Here is the chemical problem: the target, a bacterial DUF503 domain-containing protein, offers a binder a mostly helical surface where greasy, polar and charged side chains sit close together. The binder is a nanobody, which reaches its target mainly through three loops, CDR1, CDR2 and CDR3. Every pose and every verdict below comes from structure prediction; nothing here has been measured.

Target sequence: MKLGTLRIVLQIPQSRSLKTKRQVVKSLKDKLKNRFNISVAEVDDNDLWQRATLGVAIVANEQVFIDQVLESVENYIASNPEVIIVDCEKAFY
Starting nanobody: QVQLQESGGGLVQAGGSLRLSCAVSGITFSDANFYWYRQAPGKQRELVAIIFSDGVTIYADSAKGRFTISRDNTKNTVYLQMDNLKPEDTAVYYCNALDSLSAYWGQGTQVTVSS

Structure prediction before any mutation:
């Protein structure tokens, strides 16, 4: 059993309110959960209206598979025009 | 049993075009994400393009503007249209799939671009 995590810090430059930020984050989380077998949550910066920190976790049998999923998650987020990735930290256990 | 079978590779002159196909069976095609990778002799395998289950596509810088990844959910087939081919595109091209359970790889198809 292998565990992988991804901590991603996002900037949301068009957001002008906490409500708008939360809508962007919720939409992104829903898209991720529908495309990947992962756990995803906002884990920091919850009260900031132009910044969000997402935590991603995946359990699987092989680290190579976990690595490819986490890289794909990062790439999928990067393709979203509403967000900019400003930091990304990957870890395996 | 999951199978990914690449086809459409071959020898082509620089400036020409090829269309690679990847026939997929043994997984739920509509739920999977698909990738094209390539590996030239003596080099590391590199990502060329991604198509996600929702149709979002991503391209490596070397492929942008020249290559197009697509999927046909009715034929369970992934495509890579390669236009304006260059000698540096010479490589074995691999189809790769990710579903919720695992990653799967094809055997690869050789693409050779002559000057």
């Amino acid at each position: 059993m292998k565990l992988g995590t991804l901590r991603i810090v996002l900037q949301i430059p068009q957001s002008r309110s906490l409500k708008t930020k939360r809508q962007v984050v919720k939409s992104l989380k829903d898209k991720l959960k529908n495309r990947f077998n992962i756990s995803v949550a906002e884990v920091d910066d919850n009260d900031l209206w132009q910044r969000a920190t997402l935590g991603v976790a995946i359990v699987a049998n092989e680290q190579v598979f976990i690595d490819q999923v986490l890289e794909s998650v990062e790439n999928y987020i990067a393709s979203n025009p509403e967000v900019i990735i400003v930091d990304c930290e990957k870890a395996f256990y | 049993q999951v199978q990914l079978q690449e086809s459409g590779g071959g020898l082509v002159q620089a400036g020409g075009s090829l269309r690679l196909s990847c026939a997929v069976s043994g997984i739920t095609f509509s739920d999977a994400n698909f990738y094209w990778y390539r590996q030239a002799p003596g080099k590391q395998r590199e990502l060329v393009a991604i198509i996600f289950s929702d149709g979002v596509t991503i391209y490596a810088d070397s492929a942008k503007g020249r290559f197009t990844i697509s999927r046909d959910n009715t034929k369970n087939t992934v495509y890579l249209q390669m236009d304006n081919l260059k000698p540096e595109d010479t490589a074995v091209y691999y189809c790769n799939a990710l579903d919720s359970l695992s990653a799967y790889w094809g055997q690869g198809t050789q693409v050779t671009v002559s000057s």

On the target, Phe36, Phe65 and Val69 are greasy, Arg35 is positively charged, and Gln68, Ser72, Asn75 and Ser79 are polar, with Tyr76 a bit of both. In the starting pose, the binder's CDR2 covers Arg35, Phe36 and the Ser72 to Ser79 stretch, Tyr35 in CDR1 hydrogen-bonds to Ser72, and CDR3 lies over Phe65, Gln68 and Val69. Each design changes the current lead and is judged against it; a design that is predicted to do better becomes the new lead.

Problem: Phe52, in the binder's CDR2, rests against the target's Phe36, Ser72 and Tyr76. Asp99, in CDR3, only grazes Phe65. The swaps are F52W and D99E. Answer with up, down, or flat: how does this design affect predicted binding?

Solution: Down, and by a wide margin, according to the prediction. The model no longer settles on a reliable pose, so neither new residue has contacts to read. Tryptophan is larger than phenylalanine and may not fit the same space, though D99E could share the blame. The starting design remains the current lead.

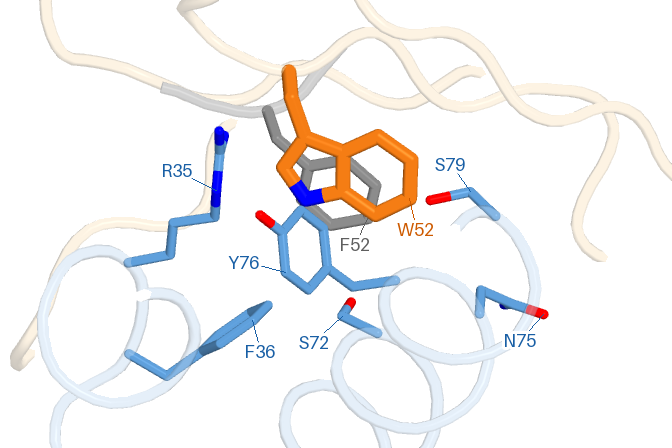
Close-up of F52W near the target's Arg35, Phe36, Ser72, Asn75, Tyr76 and Ser79, with the old side chain gray, the new one orange and the target blue. Only one of the repeated predictions is pictured each time, with dashes for its possible hydrogen bonds; the text follows the consensus of the predictions, so the two can differ.

Problem: Tyr35 in CDR1 hydrogen-bonds to the target's Ser72. Ser53 in CDR2 brushes Arg35, and Leu101 in CDR3 brushes Phe65. Say we engineer Y35T, S53N and L101M into the binder. Gain, loss, or no real change in predicted binding?

Solution: Loss, and a large one by the model's estimate. No dependable pose comes back. Threonine keeps a hydroxyl but gives up tyrosine's ring and reach, which probably hurts; the other two swaps can't be ruled out. The lead is unchanged.

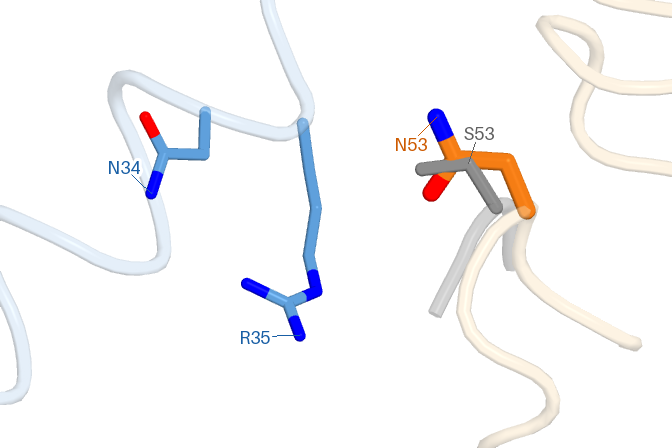
Close-up of S53N beside the target's Asn34 and Arg35.

Problem: In CDR2, Val56 sits against the target's Tyr76 and Ile58 against Ser79. In CDR3, Ser102 just reaches Phe65. The swaps are V56W, I58S and S102V. Is predicted binding impaired by this design?

Solution: Yes, severely impaired, the model suggests. The docking becomes uncertain, so the new contacts are unknown. One plausible reason is that the swaps upset the size and greasiness of two neighboring CDR2 side chains, but the three changes are not separated. The lead stays put.

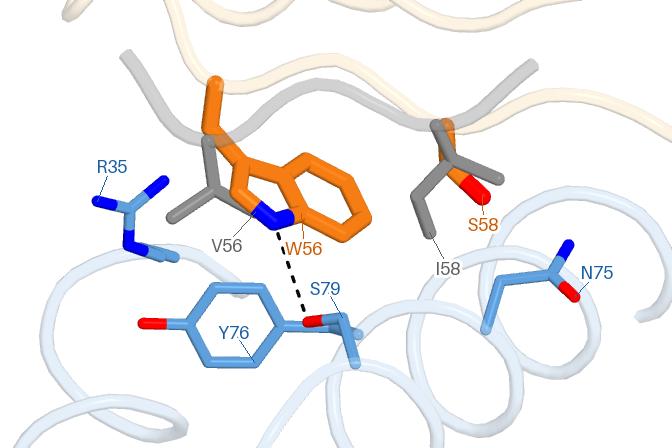
Close-up of V56W and I58S beside the target's Arg35, Asn75, Tyr76 and Ser79.

Problem: Now take smaller changes: S53A, V56I and S100G. Ser53 brushes the target's Arg35, and Val56 sits against Tyr76. Ser100, in CDR3, touches Asn37 and hydrogen-bonds to it through its own backbone. Does this trio make a better binder?

Solution: No, a worse one, by prediction, though the drop is smaller than in the designs so far. Again the pose is unreliable. Glycine still has a backbone to offer Asn37, but its added flexibility may make the loop harder to hold in place. Nothing here isolates that effect, and the lead stands.

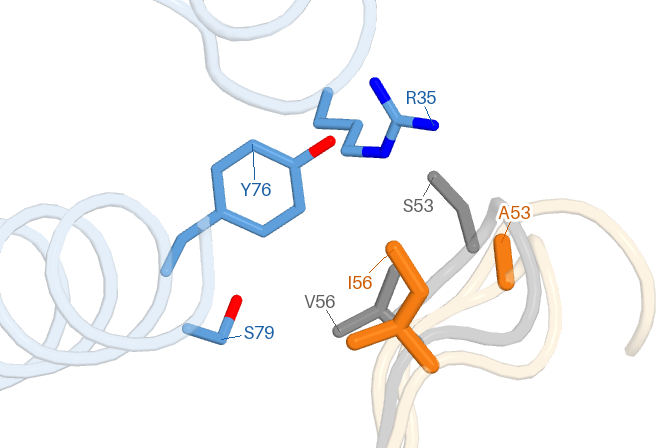
Close-up of V56I and S53A beside the target's Arg35, Tyr76 and Ser79.

Problem: Asp54 in CDR2 forms a salt bridge with the target's Arg35 and also touches and hydrogen-bonds to Tyr76. Ser102 in CDR3 grazes Phe65. Should D54N and S102D go into the affinity-maturation round?

Solution: No; together they seem to undermine predicted binding badly. The model finds no trustworthy pose. Asparagine is close to aspartate in size but carries no charge, so it cannot keep the salt bridge with Arg35. That is the likeliest reason, with S102D as a possible accomplice. The lead does not change.

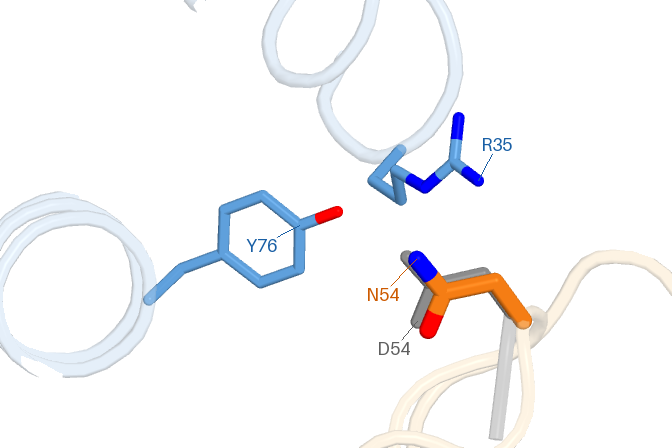
Close-up of D54N, laid onto the earlier design's pose, beside the target's Arg35 and Tyr76.

Problem: Ile58 in CDR2 rests on the target's Ser79, and Ser102 in CDR3 grazes Phe65. The swaps are I58V and S102R. How would you describe their joint impact on predicted binding?

Solution: Positive, most likely, and clearly so in the prediction. Val58 now rests on Asn75 instead of Ser79, while Arg102 still only grazes Phe65. The slimmer valine may settle better here, but the contacts barely explain the gain, and the two swaps are not separated. Both are carried forward in the new current lead.

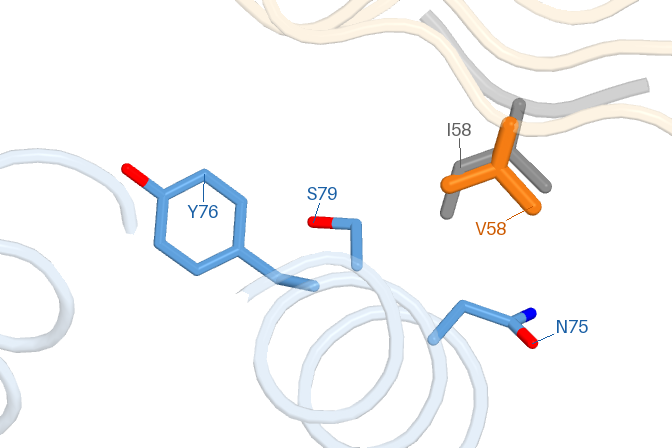
Close-up of I58V beside the target's Asn75, Tyr76 and Ser79.

Problem: This design puts isoleucine back with V58I and adds L101E. In the current lead, Val58 touches the target's Asn75, and Leu101 in CDR3 skims Phe65. Answer with up, down, or flat: what happens to predicted binding?

Solution: Down, plainly, in the model's view. Ile58 touches both Asn75 and Ser79, yet elsewhere Phe52 loses Ser72 and Asp54 loses its packing against Tyr76. Glu101 still only skims Phe65, where a negative charge has little to gain from a greasy ring. Either swap could be responsible. The lead keeps Val58 and Leu101.

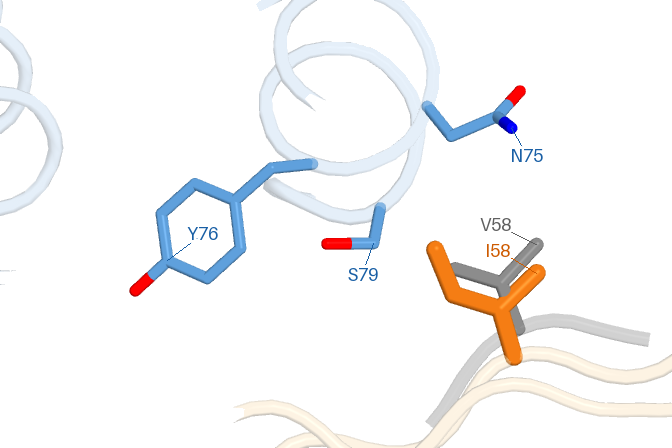
Close-up of V58I beside the target's Asn75, Tyr76 and Ser79.

Problem: Tyr35 hydrogen-bonds to the target's Ser72, Asp54 pairs with Arg35 and engages Tyr76, and Arg102 grazes Phe65. Say we engineer Y35A, D54E and R102V into the binder. Gain, loss, or no real change in predicted binding?

Solution: Loss, a large one, as modelled. No pose can be relied on. Alanine removes both the ring and the hydroxyl of Tyr35, a likely cost. Glutamate keeps the charge of Asp54 but is longer, so charge alone may not be enough there. The three effects remain tangled, and the lead is kept.

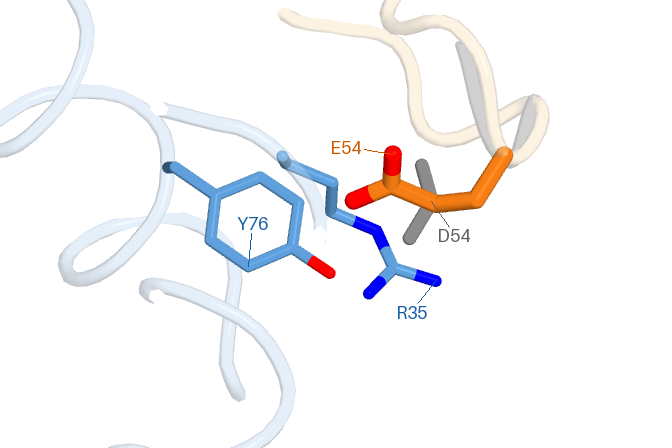
Close-up of D54E, laid onto the earlier design's pose, beside the target's Arg35 and Tyr76.

Problem: Leu98 in CDR3 nestles against the target's Phe65, Gln68 and Val69, while Leu101 skims Phe65. The swaps are L98P and L101E. Is predicted binding impaired?

Solution: Yes, heavily impaired, the prediction says. Pro98 keeps Phe65 and Gln68 but loses Val69, and Asp54 loses its packing against Tyr76. Proline offers less greasy surface than leucine, which fits the lost contact, but L101E came along too. The lead is unchanged.

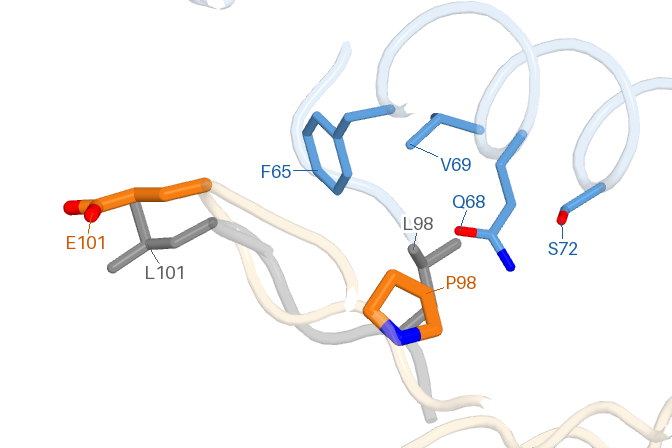
Close-up of L98P and L101E beside the target's Phe65, Gln68, Val69 and Ser72.

Problem: L98P returns with different company, N33G and S100L. Asn33 in CDR1 lightly touches the target's Arg35 and Phe36, Leu98 covers Phe65, Gln68 and Val69, and Ser100 skims Asn37 and Phe65. Does this combination make a better binder?

Solution: No, a much worse one, the model predicts. The pose cannot be trusted, so there are no new contacts to compare. Less greasy cover from position 98 is again a fair suspect, but glycine at 33 and the bulkier leucine at 100 are suspects too. The lead holds.

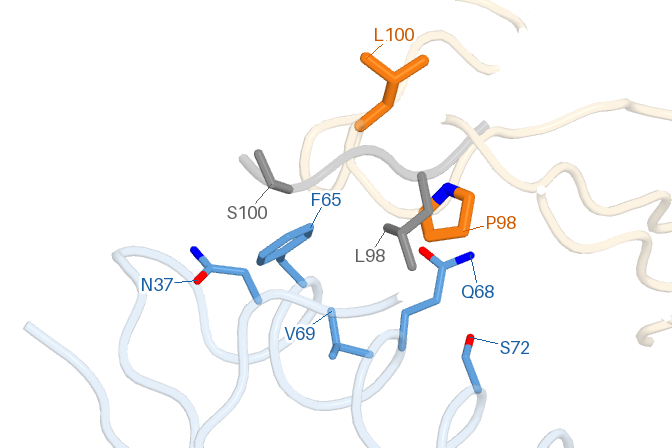
Close-up of L98P and S100L, laid onto the earlier design's pose, beside the target's Asn37, Phe65, Gln68, Val69 and Ser72.

Problem: Phe34 in CDR1 has no steady contact with the target. Val56 sits against Tyr76, and Leu101 skims Phe65. Should F34M, V56G and L101K go into the affinity-maturation round?

Solution: No; they seem to undermine binding, a plain loss in the prediction. Gly56 has no side chain to hold Tyr76, and that contact disappears, which is the simplest explanation. Lys101 still just skims Phe65, and Met34 touches nothing steadily. All three positions stay as they are in the lead.

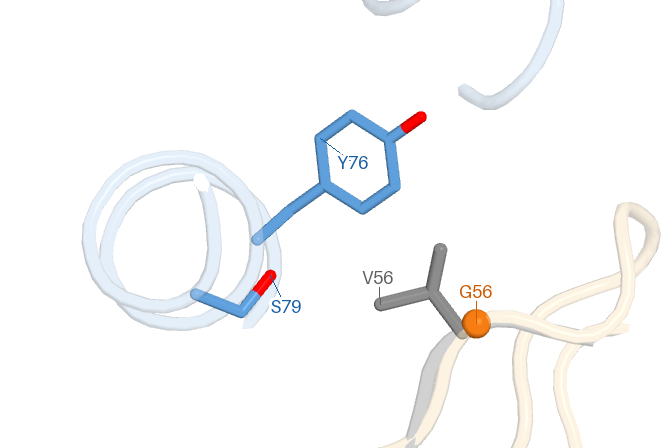
Close-up of V56G beside the target's Tyr76 and Ser79.

Problem: Asn33 in CDR1 lightly touches the target's Arg35 and Phe36, and Ala103, late in CDR3, lightly touches Phe65 and Gln68. The swaps are N33W and A103P. How would you describe their impact on predicted binding?

Solution: Positive, most likely, and strongly so. Trp33 now lies against Phe36 and Pro103 against Val64. Tyr35 gains Gln68, and Tyr37, a framework residue, touches and hydrogen-bonds to Glu71. In exchange, CDR2 gives up some packing on Arg35, Ser72 and Asn75. Greasy side chains meeting greasy partners probably help, though the swaps' shares are unknown. Both join the new current lead.

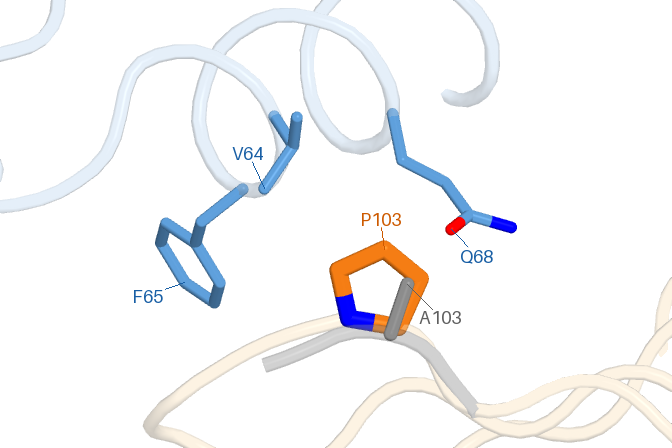
Close-up of A103P, with the old binder laid onto the new pose, beside the target's Val64, Phe65 and Gln68.

Problem: In this lead, Val56 rests on the target's Arg35, and Leu98 on Phe65 and Gln68. The swaps are V56N and L98Y. Answer with up, down, or flat: where does predicted binding go?

Solution: Down, a long way, by the model's reckoning. The pose falls apart as a prediction. Tyrosine is bulkier than leucine and may not fit between CDR3 and the target, while asparagine trades a greasy side chain for a polar one. Neither is tested alone. The lead remains.

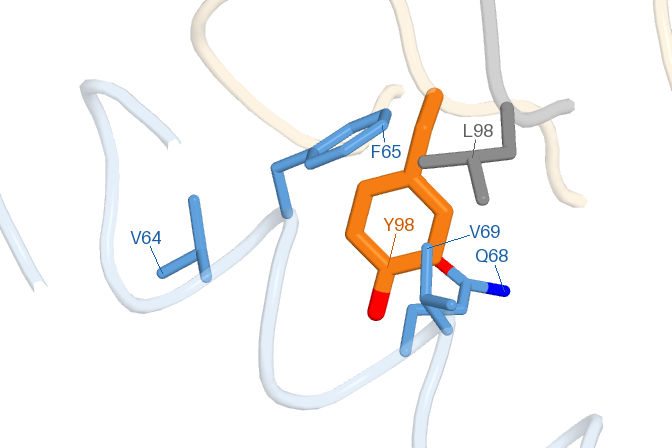
Close-up of L98Y, laid onto the earlier design's pose, beside the target's Val64, Phe65, Gln68 and Val69.

Problem: Phe34 still has no steady target contact, Asp99 grazes Phe65, and Leu101 grazes Glu62 and Phe65. Say we engineer F34L, D99Y and L101Q into the binder. Gain, loss, or no real change in predicted binding?

Solution: Gain, a clear one, if the model is right. Gln101 now sits firmly against Phe65, and Tyr37 adds a hydrogen bond to Gln68. Leu34 and Tyr99 make no steady contact, so their roles are unexplained. An uncharged side chain of moderate size seems to suit position 101. All three swaps are carried into the new current lead.

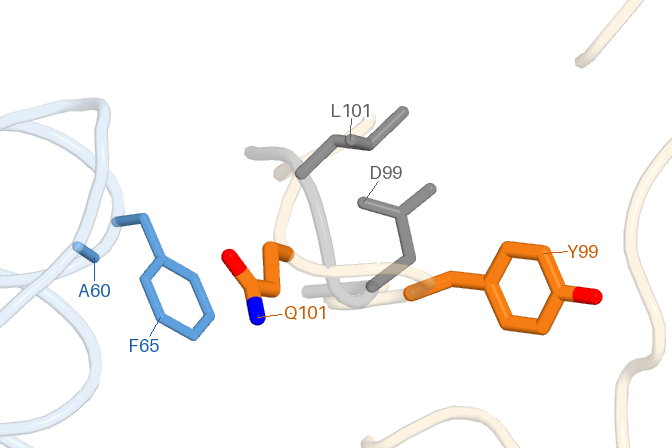
Close-up of L101Q and D99Y beside the target's Ala60 and Phe65.

Problem: Tyr35 now touches the target's Gln68 and hydrogen-bonds to Ser72, while Gln101 rests on Phe65. The swaps are Y35F and Q101I. Is predicted binding impaired?

Solution: Yes, and greatly, according to the prediction. No firm pose emerges. Phenylalanine keeps the ring but lacks the hydroxyl, so it cannot replace tyrosine's hydrogen bond to Ser72. That probably matters, although Q101I may contribute. The lead keeps Tyr35 and Gln101.

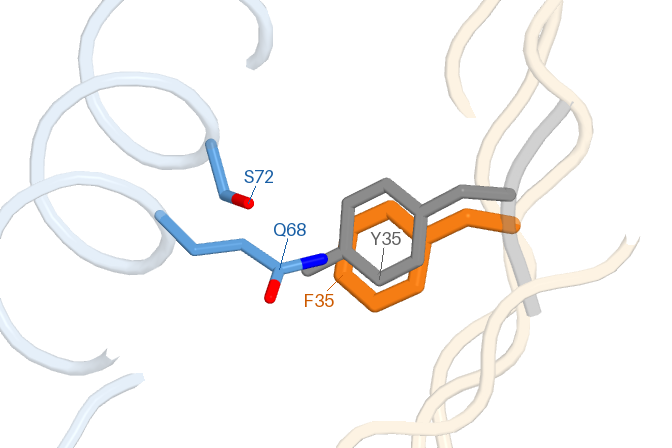
Close-up of Y35F beside the target's Gln68 and Ser72.

Problem: Another pair of swaps, Y35H and V56S, changes the same tyrosine, with its contacts to Gln68 and Ser72, and the valine that rests on the target's Arg35. Does this design make a better binder?

Solution: No, a far worse one, in the model's judgment. The pose is again unreliable. Histidine is polar and has a ring, but it is smaller than tyrosine and has no hydroxyl; serine is smaller and less greasy than valine. Either loss could matter. The lead is unchanged.

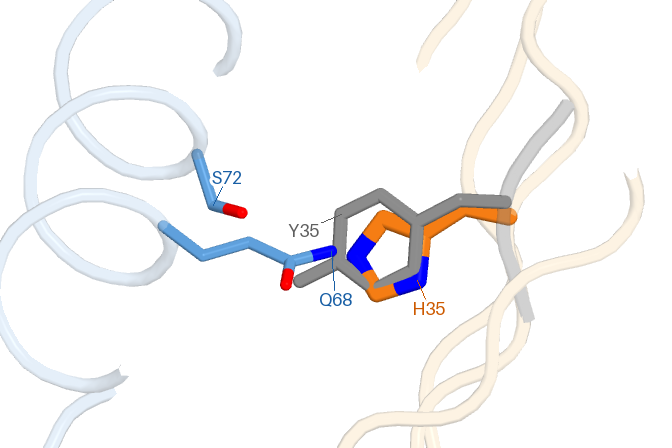
Close-up of Y35H beside the target's Gln68 and Ser72.

Problem: Trp33 lies against the target's Phe36, and Phe52 against Arg35 and Phe36. The swaps are W33N, which restores the starting residue, and F52N. Should they go into the affinity-maturation round?

Solution: No; they seem to undermine predicted binding severely. The model gives no solid pose. Two aromatic side chains facing Phe36 are replaced by small polar ones, so lost greasy contact is the likely reason. How the damage divides between them is not shown. The lead keeps both aromatics.

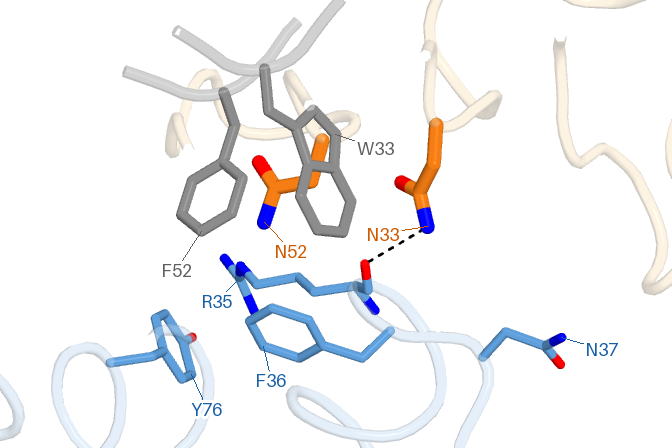
Close-up of F52N and W33N beside the target's Arg35, Phe36, Asn37 and Tyr76.

Problem: In CDR3, Gln101 rests on the target's Phe65 and Pro103 on Val64. The swaps are Q101W and P103R. How would you describe their impact on predicted binding?

Solution: Negative, most likely, and by a large margin. The pose is lost, so the new contacts cannot be read. Arginine puts a charge where proline met greasy Val64, a probable mismatch, while tryptophan's bulk at 101 may also be at fault. The lead survives intact.

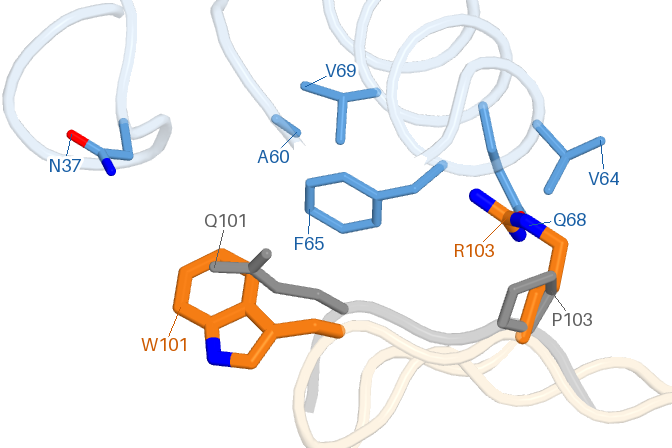
Close-up of Q101W and P103R, laid onto the earlier design's pose, beside the target's Asn37, Ala60, Val64, Phe65, Gln68 and Val69.

The overall best is therefore the design that brought in F34L, D99Y and L101Q on top of N33W, A103P, I58V and S102R. It is predicted to bind far better than the starting nanobody.

Final nanobody: QVQLQESGGGLVQAGGSLRLSCAVSGITFSDAWLYWYRQAPGKQRELVAIIFSDGVTVYADSAKGRFTISRDNTKNTVYLQMDNLKPEDTAVYYCNALYSQRPYWGQGTQVTVSS

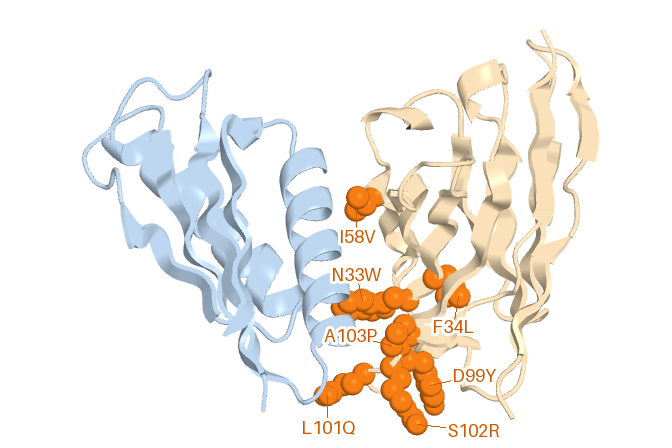
The whole final complex, with the target pale blue, the binder pale orange and the side chains that differ from the start shown as orange spheres.

What does this target want from a binder? The predictions favor aromatic side chains at 33 and 52, facing Phe36: tryptophan at 33 and phenylalanine, not tryptophan, at 52. They favor tyrosine at 35, where threonine, alanine, phenylalanine and histidine all appear in losing designs; its ring and hydroxyl together seem to suit Gln68 and Ser72. Aspartate at 54 answers Arg35, and neither asparagine nor glutamate appears to replace it. Valine is the safest choice at 56 and looks better than isoleucine at 58, though every test of these positions included other swaps.

In CDR3, the predictions favor leucine at 98 against Phe65 and Gln68, glutamine at 101 against Phe65, and proline at 103 against Val64. Avoid proline or tyrosine at 98, charge at 101 and arginine at 103. The gains around 34, 99 and 102 are real only in the model, and their contacts do not explain them, so treat those choices as provisional.